Target, the regulatory protein RecX from Peptoniphilus: MIISNIIFDKKKFIISFNNDEEIKISEDTLVNFGLYKGQEVEEEFVENLKFEDEKTEALLLSYKFLQRNKTKKQLVDHLYKNKIPREIIETILPILEEKKYLNDEDYARRYLNDALNIKKYGKNKTRYMLMSKGIERNVIDKVMENYDYELEYMNALELVKKRISKDESDPKKIYSAKNYLQGRGFEFEIINFTVDDYLSGE

Starting design, an 82-residue minibinder: MKKKKKKKILKKLKELKKEFKEVYKQYKPELREFYKSNGNLDPEEQKAMLKELKFLRDEIEELRPKIFQLRRKLDDDDDDDD

Backbone model:
Amino acid sequence: MIISNIIFDKKKFIISFNNDEEIKISEDTLVNFGLYKGQEVEEEFVENLKFEDEKTEALLLSYKFLQRNKTKKQLVDHLYKNKIPREIIETILPILEEKKYLNDEDYARRYLNDALNIKKYGKNKTRYMLMSKGIERNVIDKVMENYDYELEYMNALELVKKRISKDESDPKKIYSAKNYLQGRGFEFEIINFTVDDYLSGE
Amino acid sequence: MKKKKKKKILKKLKELKKEFKEVYKQYKPELREFYKSNGNLDPEEQKAMLKELKFLRDEIEELRPKIFQLRRKLDDDDDDDD
């Protein structure tokens, strides 16, 4: 096949061949393959060109989406929503990881820091939320190896202090405070220890 | 100390973004001019101009991850917006 014409059409280029076939590709793909009028190409090259154009389009969409911190699952969901084929998604994920556009471990470490210092979540909610964002179990386990249980306890105590007084004796109010902590992801053992220690301490 | 580090990152980010814009402003018009007139060039001239266009594109692709990494460092100190 011979490229008979290359015409700019708004944001893309229309490539015409001597067999009357036409394809539309991005300028990035055009330059990357060094295409010019009169160039001889095989039919297999044309299919490769179409694949590379879809890949380029998916990469550009990904770069835009990843300007804010995202997980791999969030990107995959976004690309599916934008009609990107599975084969293209699978091809670009390793590229994005290698170039450090995707890093689920970094995401998880940032989330854990925020959960402990700002949101005041217990360990269970933090782990649940990371799992729901599609982060693999081994990555979550690695990030949580040095989990700051002392900070978690201090957060639980701070939340208890806001909900009941140190001399509180109403079982319904104590139960309500424990339920609040459970909803924030603290385990029953930690909740009970914190509440009992608070009510029995100075 | 954290404020000093953030200021250095912002300065470097501004420099890289300026370089990116300058390369991109050269690349886009040259690419379009080439394909408007490519039928009037011999094959060796076409190859030479395509090589220059690819060099400019490669500069853009080298800058993109550098800009991204600096933006990620700023997000350590900021919000977690979706």
């Amino acid at each position: 096949m011979i490229i008979s014409n290359i015409i700019f059409d708004k944001k893309k280029f229309i490539i015409s061949f001597n067999n009357d076939e036409e394809i539309k590709i991005s300028e990035d793909t055009l330059v990357n393959f060094g295409l010019y009028k009169g160039q001889e190409v095989e039919e297999e090259f044309v299919e490769n060109l179409k694949f590379e154009d879809e890949k380029t389009e998916a990469l550009l969409l990904s770069y835009k989406f990843l300007q804010r911190n995202k997980t791999k699952k969030q990107l995959v969901d976004h690309l599916y929503k934008n009609k990107i084929p599975r084969e293209i998604i699978e091809t670009i994920l390793p590229i994005l990881e290698e170039k450090k556009y995707l890093n689920d471990e970094d995401y998880a470490r940032r989330y854990l820091n925020d959960a402990l210092n700002i949101k005041k979540y217990g360990k269970n909610k933090t782990r649940y939320m990371l799992m729901s964002k599609g982060i693999e179990r081994n990555v979550i386990d690695k990030v949580m190896e040095n989990y700051d249980y002392e900070l978690e306890y201090m957060n639980a105590l701070e939340l208890v202090k806001k909900r009941i007084s140190k001399d509180e004796s109403d079982p319904k109010k104590i139960y309500s405070a424990k339920n609040y902590l459970q909803g924030r992801g603290f385990e029953f053992e930690i909740i009970n220890f914190t509440v009992d220690d608070y009510l029995s301490g100075e | 100390m954290k404020k000093k580090k953030k200021k250095k990152i912002l300065k470097k980010l501004k420099e890289l973004k300026k370089e990116f814009k300058e390369v991109y402003k050269q690349y886009k018009p040259e690419l379009r001019e080439f394909y408007k007139s490519n039928g009037n060039l011999d094959p060796e001239e076409q190859k030479a101009m395509l090589k220059e266009l690819k060099f400019l594109r490669d500069e853009i692709e080298e800058l993109r991850p550098k800009i991204f990494q600096l933006r990620r460092k700023l997000d350590d100190d900021d919000d977690d917006d979706d």

The site ran from a largely hydrophobic patch on the target (F8, F13, L30, V31, Y36), bordered by acidic E27 and D28, across to Y63, L66, Y101 and R110. The binder's first helix covered the F13 end, and its second stretched from target Y36 to R110. All structures and binding effects here were computed, not measured. The best design so far served as the template for each variant.

## Variant 1: F68->H

F68, in the binder's second helix, rested against target L66 and Y101. Histidine was predicted to be neutral. It kept Y101 but lost L66, so that contact seemed dispensable.

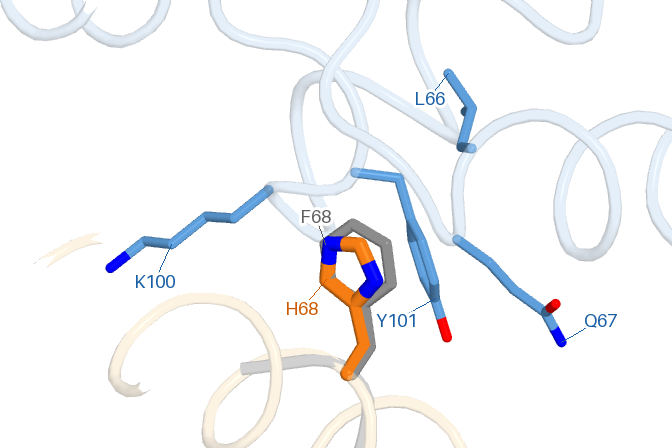
F68->H beside target L66 and Y101, with the old side chain gray, the new one orange and target residues blue. Only one of the repeated predictions is pictured each time, with dashes for its possible hydrogen bonds; the discussion ignores those that don't recur across predictions.

## Variant 2: Q69->R and D82->N

Binder Q69 hydrogen-bonded to the backbone of target K100, while the terminal D82 had no lasting partner. The pair scored level with the template. Neither new residue held a contact, suggesting that the K100 bond mattered little.

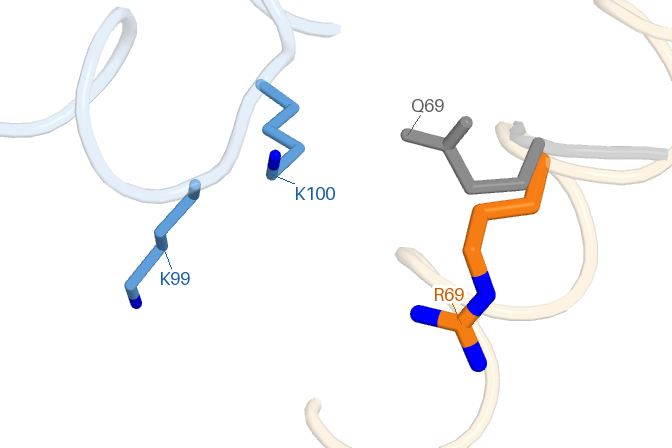
Q69->R near target K99 and K100.

## Variant 3: D75->E

D75, late in the second helix, grazed target Q67, R68, N69 and R110. Lengthening it left predicted binding unchanged. Glutamate also only skimmed the surface, forming no salt bridge.

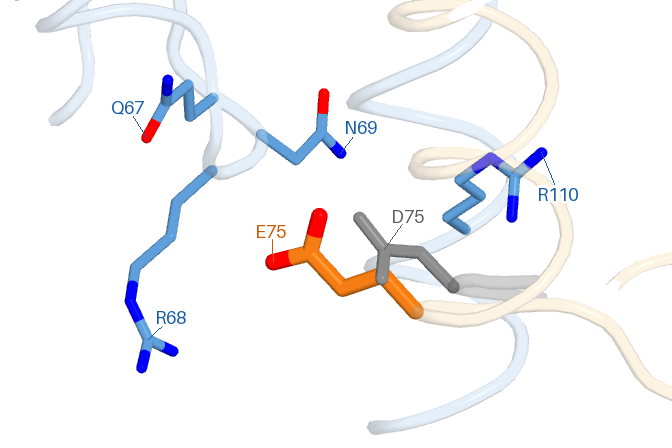
D75->E with target Q67, R68, N69 and R110.

## Variant 4: N38->Q and L50->I

The binder's loop residue N38 brushed target I6 and K37, and its L50 lay against target G34 and Y36. Together the mutations were neutral in the model. Q38 gained a hydrogen bond to the K37 backbone while I50 lost Y36, possibly an even trade.

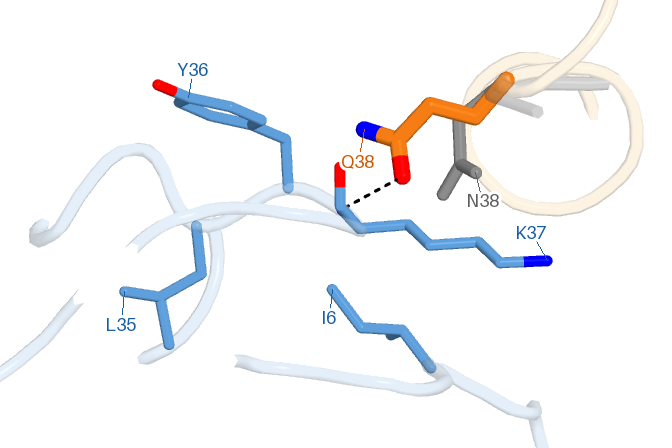
N38->Q beside target I6 and K37.

## Variant 5: R57->L

R57, midway along the second helix, lay across target D28, V31 and N32, making a salt bridge to D28 and a hydrogen bond to its backbone. With leucine, the design was more likely to bind, by the model, and became the template.

L57 gave up both polar bonds but stayed against D28 and V31. Binder L53 now reached V31 too, and binder Y27 hydrogen-bonded to D28. A compact hydrophobic side chain probably enclosed the valine better, while the tyrosine gave the aspartate another partner.

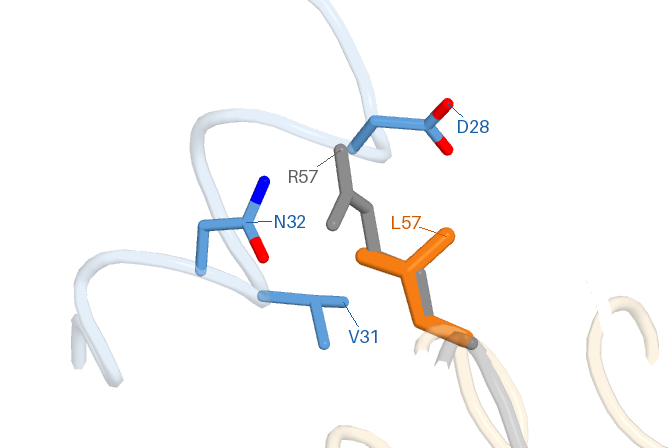
R57->L against target D28, V31 and N32.

## Variant 6: F34->Y and R72->M

F34, in the first helix, made only glancing contact with target L35 and Y36. Binder R72 hydrogen-bonded to target N69 and, through backbone, to R110. This variant scored above the template, and both mutations were carried forward.

Y34 settled against target L30 and hydrogen-bonded to the L35 backbone. M72 lay along N69 and R110, keeping the backbone bond. Elsewhere, binder P43 met target Y36, and binder Q46 bonded to the target's K37 backbone. The added hydroxyl may have anchored the ring, and methionine removed a positive charge beside R110, but neither mutation was tested alone.

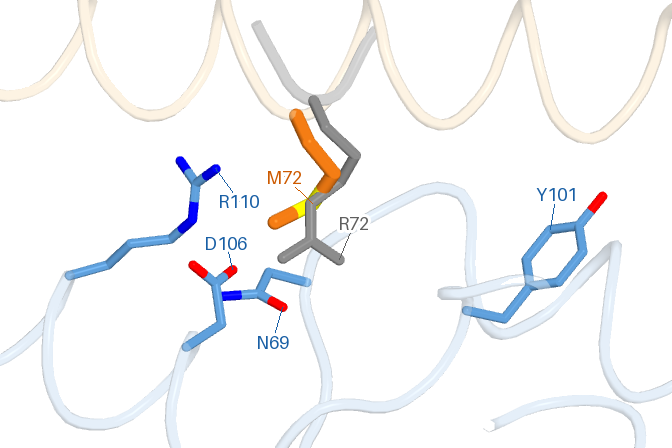
R72->M among target N69, Y101, D106 and R110.

## Variant 7: R71->L and D75->E

Binder R71 leaned on target Q67, and D75 now had no steady partner. The predicted effect was neutral. L71 largely withdrew from Q67 and E75 made only marginal contacts, so both positions looked peripheral.

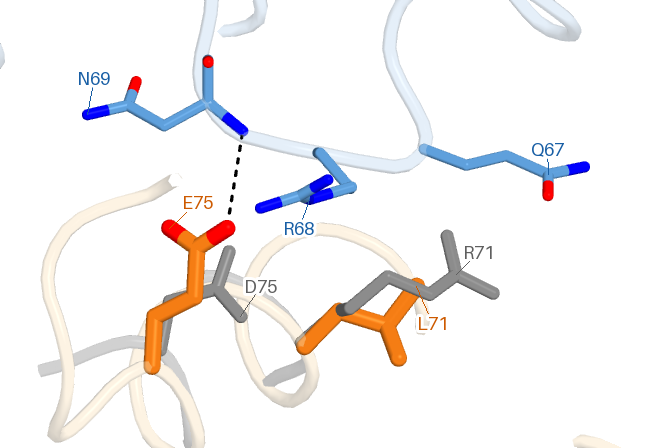
R71->L and D75->E near target Q67, R68 and N69.

## Variant 8: F68->H and D79->K

Binder F68 still touched target L66 and Y101, while D79, in the acidic tail, was free of the target. The variant scored alongside the template. This time H68 kept both partners, and K79 found none. A new salt bridge from binder D81 to target K119 brought no evident net gain.

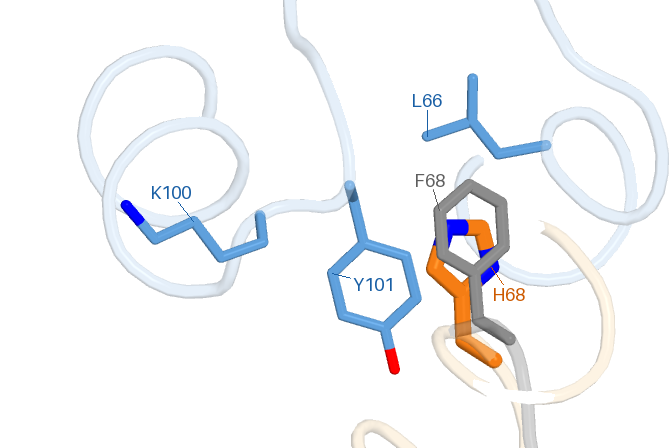
F68->H with target L66, K100 and Y101.

## Variant 9: Q46->R and D75->E

Q46, early in the second helix, lay against target Y36 and hydrogen-bonded to the K37 backbone; binder D75 was unpaired. The combination was predicted to be deleterious. R46 kept Y36 but lost the hydrogen bond, and binder P43 and K47 both left Y36. Because D75->E had been tolerated before, arginine was the likelier cause.

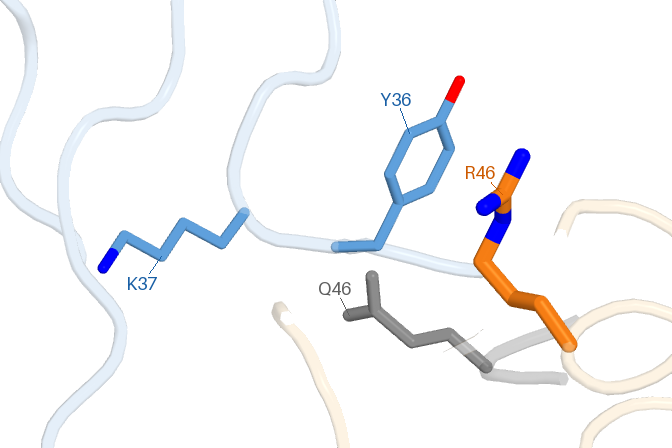
Q46->R beside target Y36 and K37.

## Variant 10: E61->D and R71->L

Binder E61 sat near the like charge of target D28, and R71 touched target Q67. The model found this variant about as likely to bind as the template. The shorter D61 drew away from D28 and L71 again loosened from Q67, so the apparent repulsion was perhaps minor.

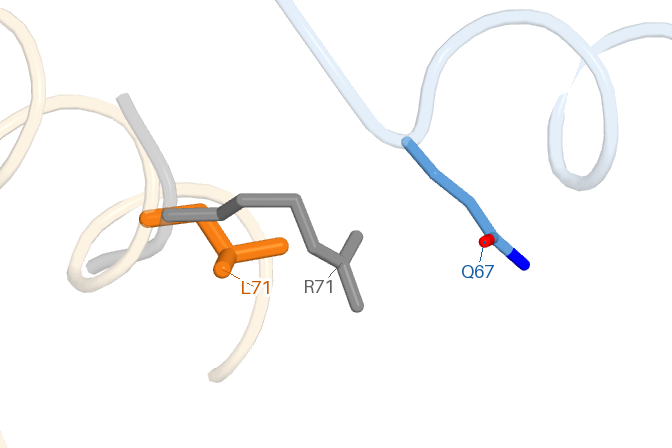
R71->L next to target Q67.

## Variant 11: L57->F

Binder L57 nestled against target D28 and V31. Phenylalanine scored far below the template. It retained both contacts and added target N32, so the contacts alone did not explain the drop. The rigid ring may have been too bulky here, where even the long arginine could flex.

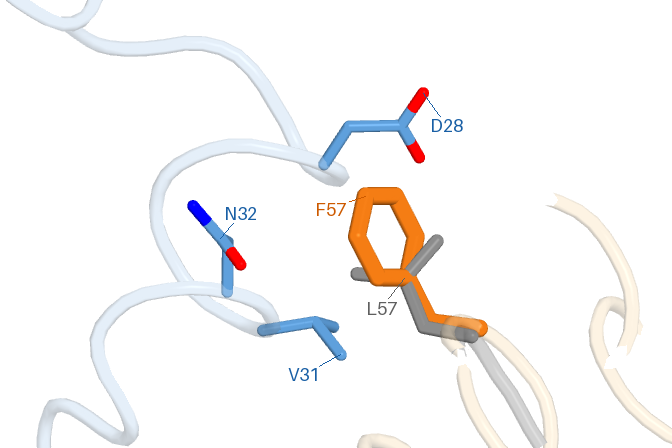
L57->F against target D28, V31 and N32.

## Variant 12: D79->K

This mutation reversed the charge of binder D79, which had no target partner. On its own it was predicted to be neutral. Lysine likewise stayed unengaged, as expected for a position outside the interface.

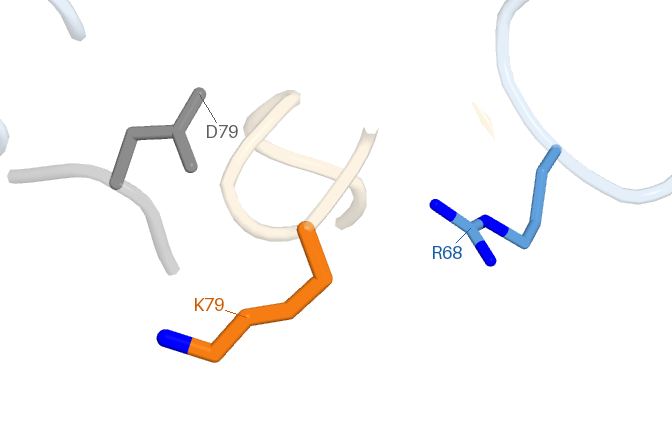
D79->K near target R68, with the old binder laid onto the new pose.

## Variant 13: Q46->L and L53->V

Binder Q46 engaged target Y36 and the K37 backbone, while binder L53 covered target V31. The double mutant was less likely to bind, by the model. L46 and V53 kept the Y36 and V31 contacts, but leucine's side chain could not hydrogen-bond to K37. The binder also shifted, costing its Y34 both L30 and L35 on the target. The lost bonds or the shorter valine could have been responsible.

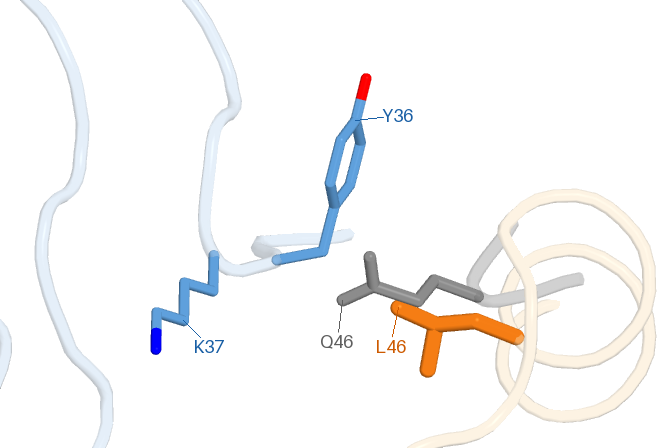
Q46->L beside target Y36 and K37.

## Variant 14: Q46->R

Here arginine alone replaced the glutamine that linked the binder to target Y36 and K37. It scored below the template. The binder moved, the K37 hydrogen bond disappeared, and binder P43 and K47 again left Y36. Every replacement at position 46 had lost that bond, suggesting that glutamine's amide helped seat the helix on this target loop.

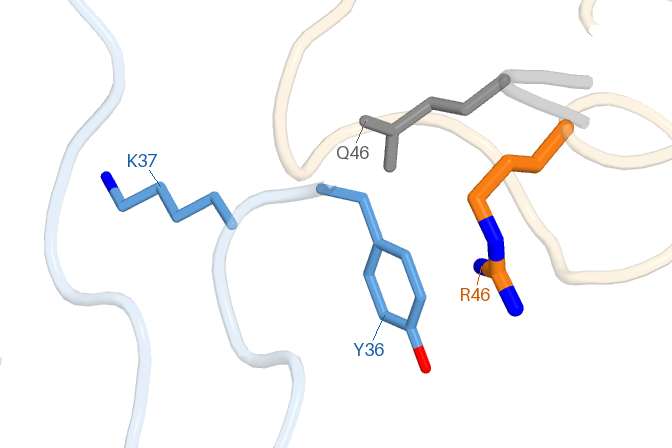
Q46->R with target Y36 and K37.

## Variant 15: P65->Q

P65, within the second helix, rested on target Y101. Glutamine made no appreciable difference to predicted binding. It kept that contact and added backbone-mediated hydrogen bonds to target K99 and Y101, perhaps too exposed to outcompete water.

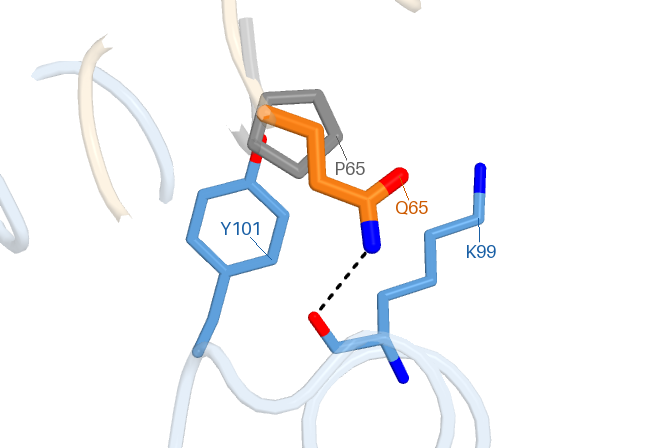
P65->Q near target K99 and Y101.

## The final design

The best design was variant 6, carrying F34->Y, R57->L and R72->M. It was far more likely to bind than the start, by the model, and its interface was confidently predicted.

Final sequence: MKKKKKKKILKKLKELKKEFKEVYKQYKPELREYYKSNGNLDPEEQKAMLKELKFLLDEIEELRPKIFQLRMKLDDDDDDDD

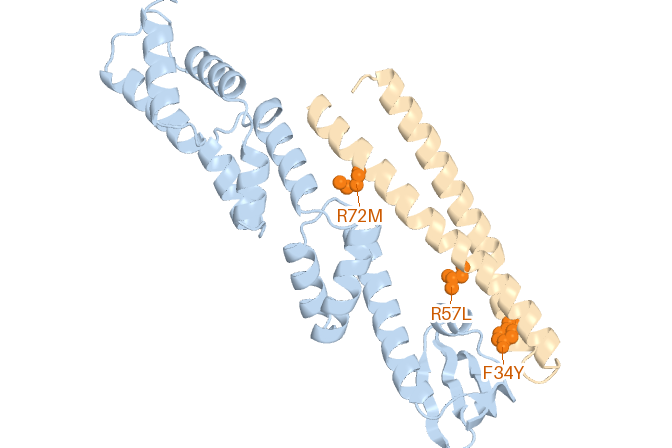
The final complex, target pale blue and binder pale orange, with side chains that differ from the start as orange spheres.

The predictions favored compact hydrophobic cover for target V31, with leucine at binder position 57 supported by L53 and Y27. They also favored glutamine at 46, bonded to the target's K37 backbone while binder P43, K47 and L50 surrounded target Y36. Tyrosine at 34, bonding to the target's L35 backbone, and uncharged methionine at 72, beside target R110, were favored as a pair. Binder L31 and Y35 covered target F13 but were never varied.

Mutations at binder positions 61, 65, 68, 69, 71, 75 and the tail offered no predicted gain. The substitutions the predictions argued against were arginine at 46, leucine at 46 combined with valine at 53, and above all phenylalanine at 57.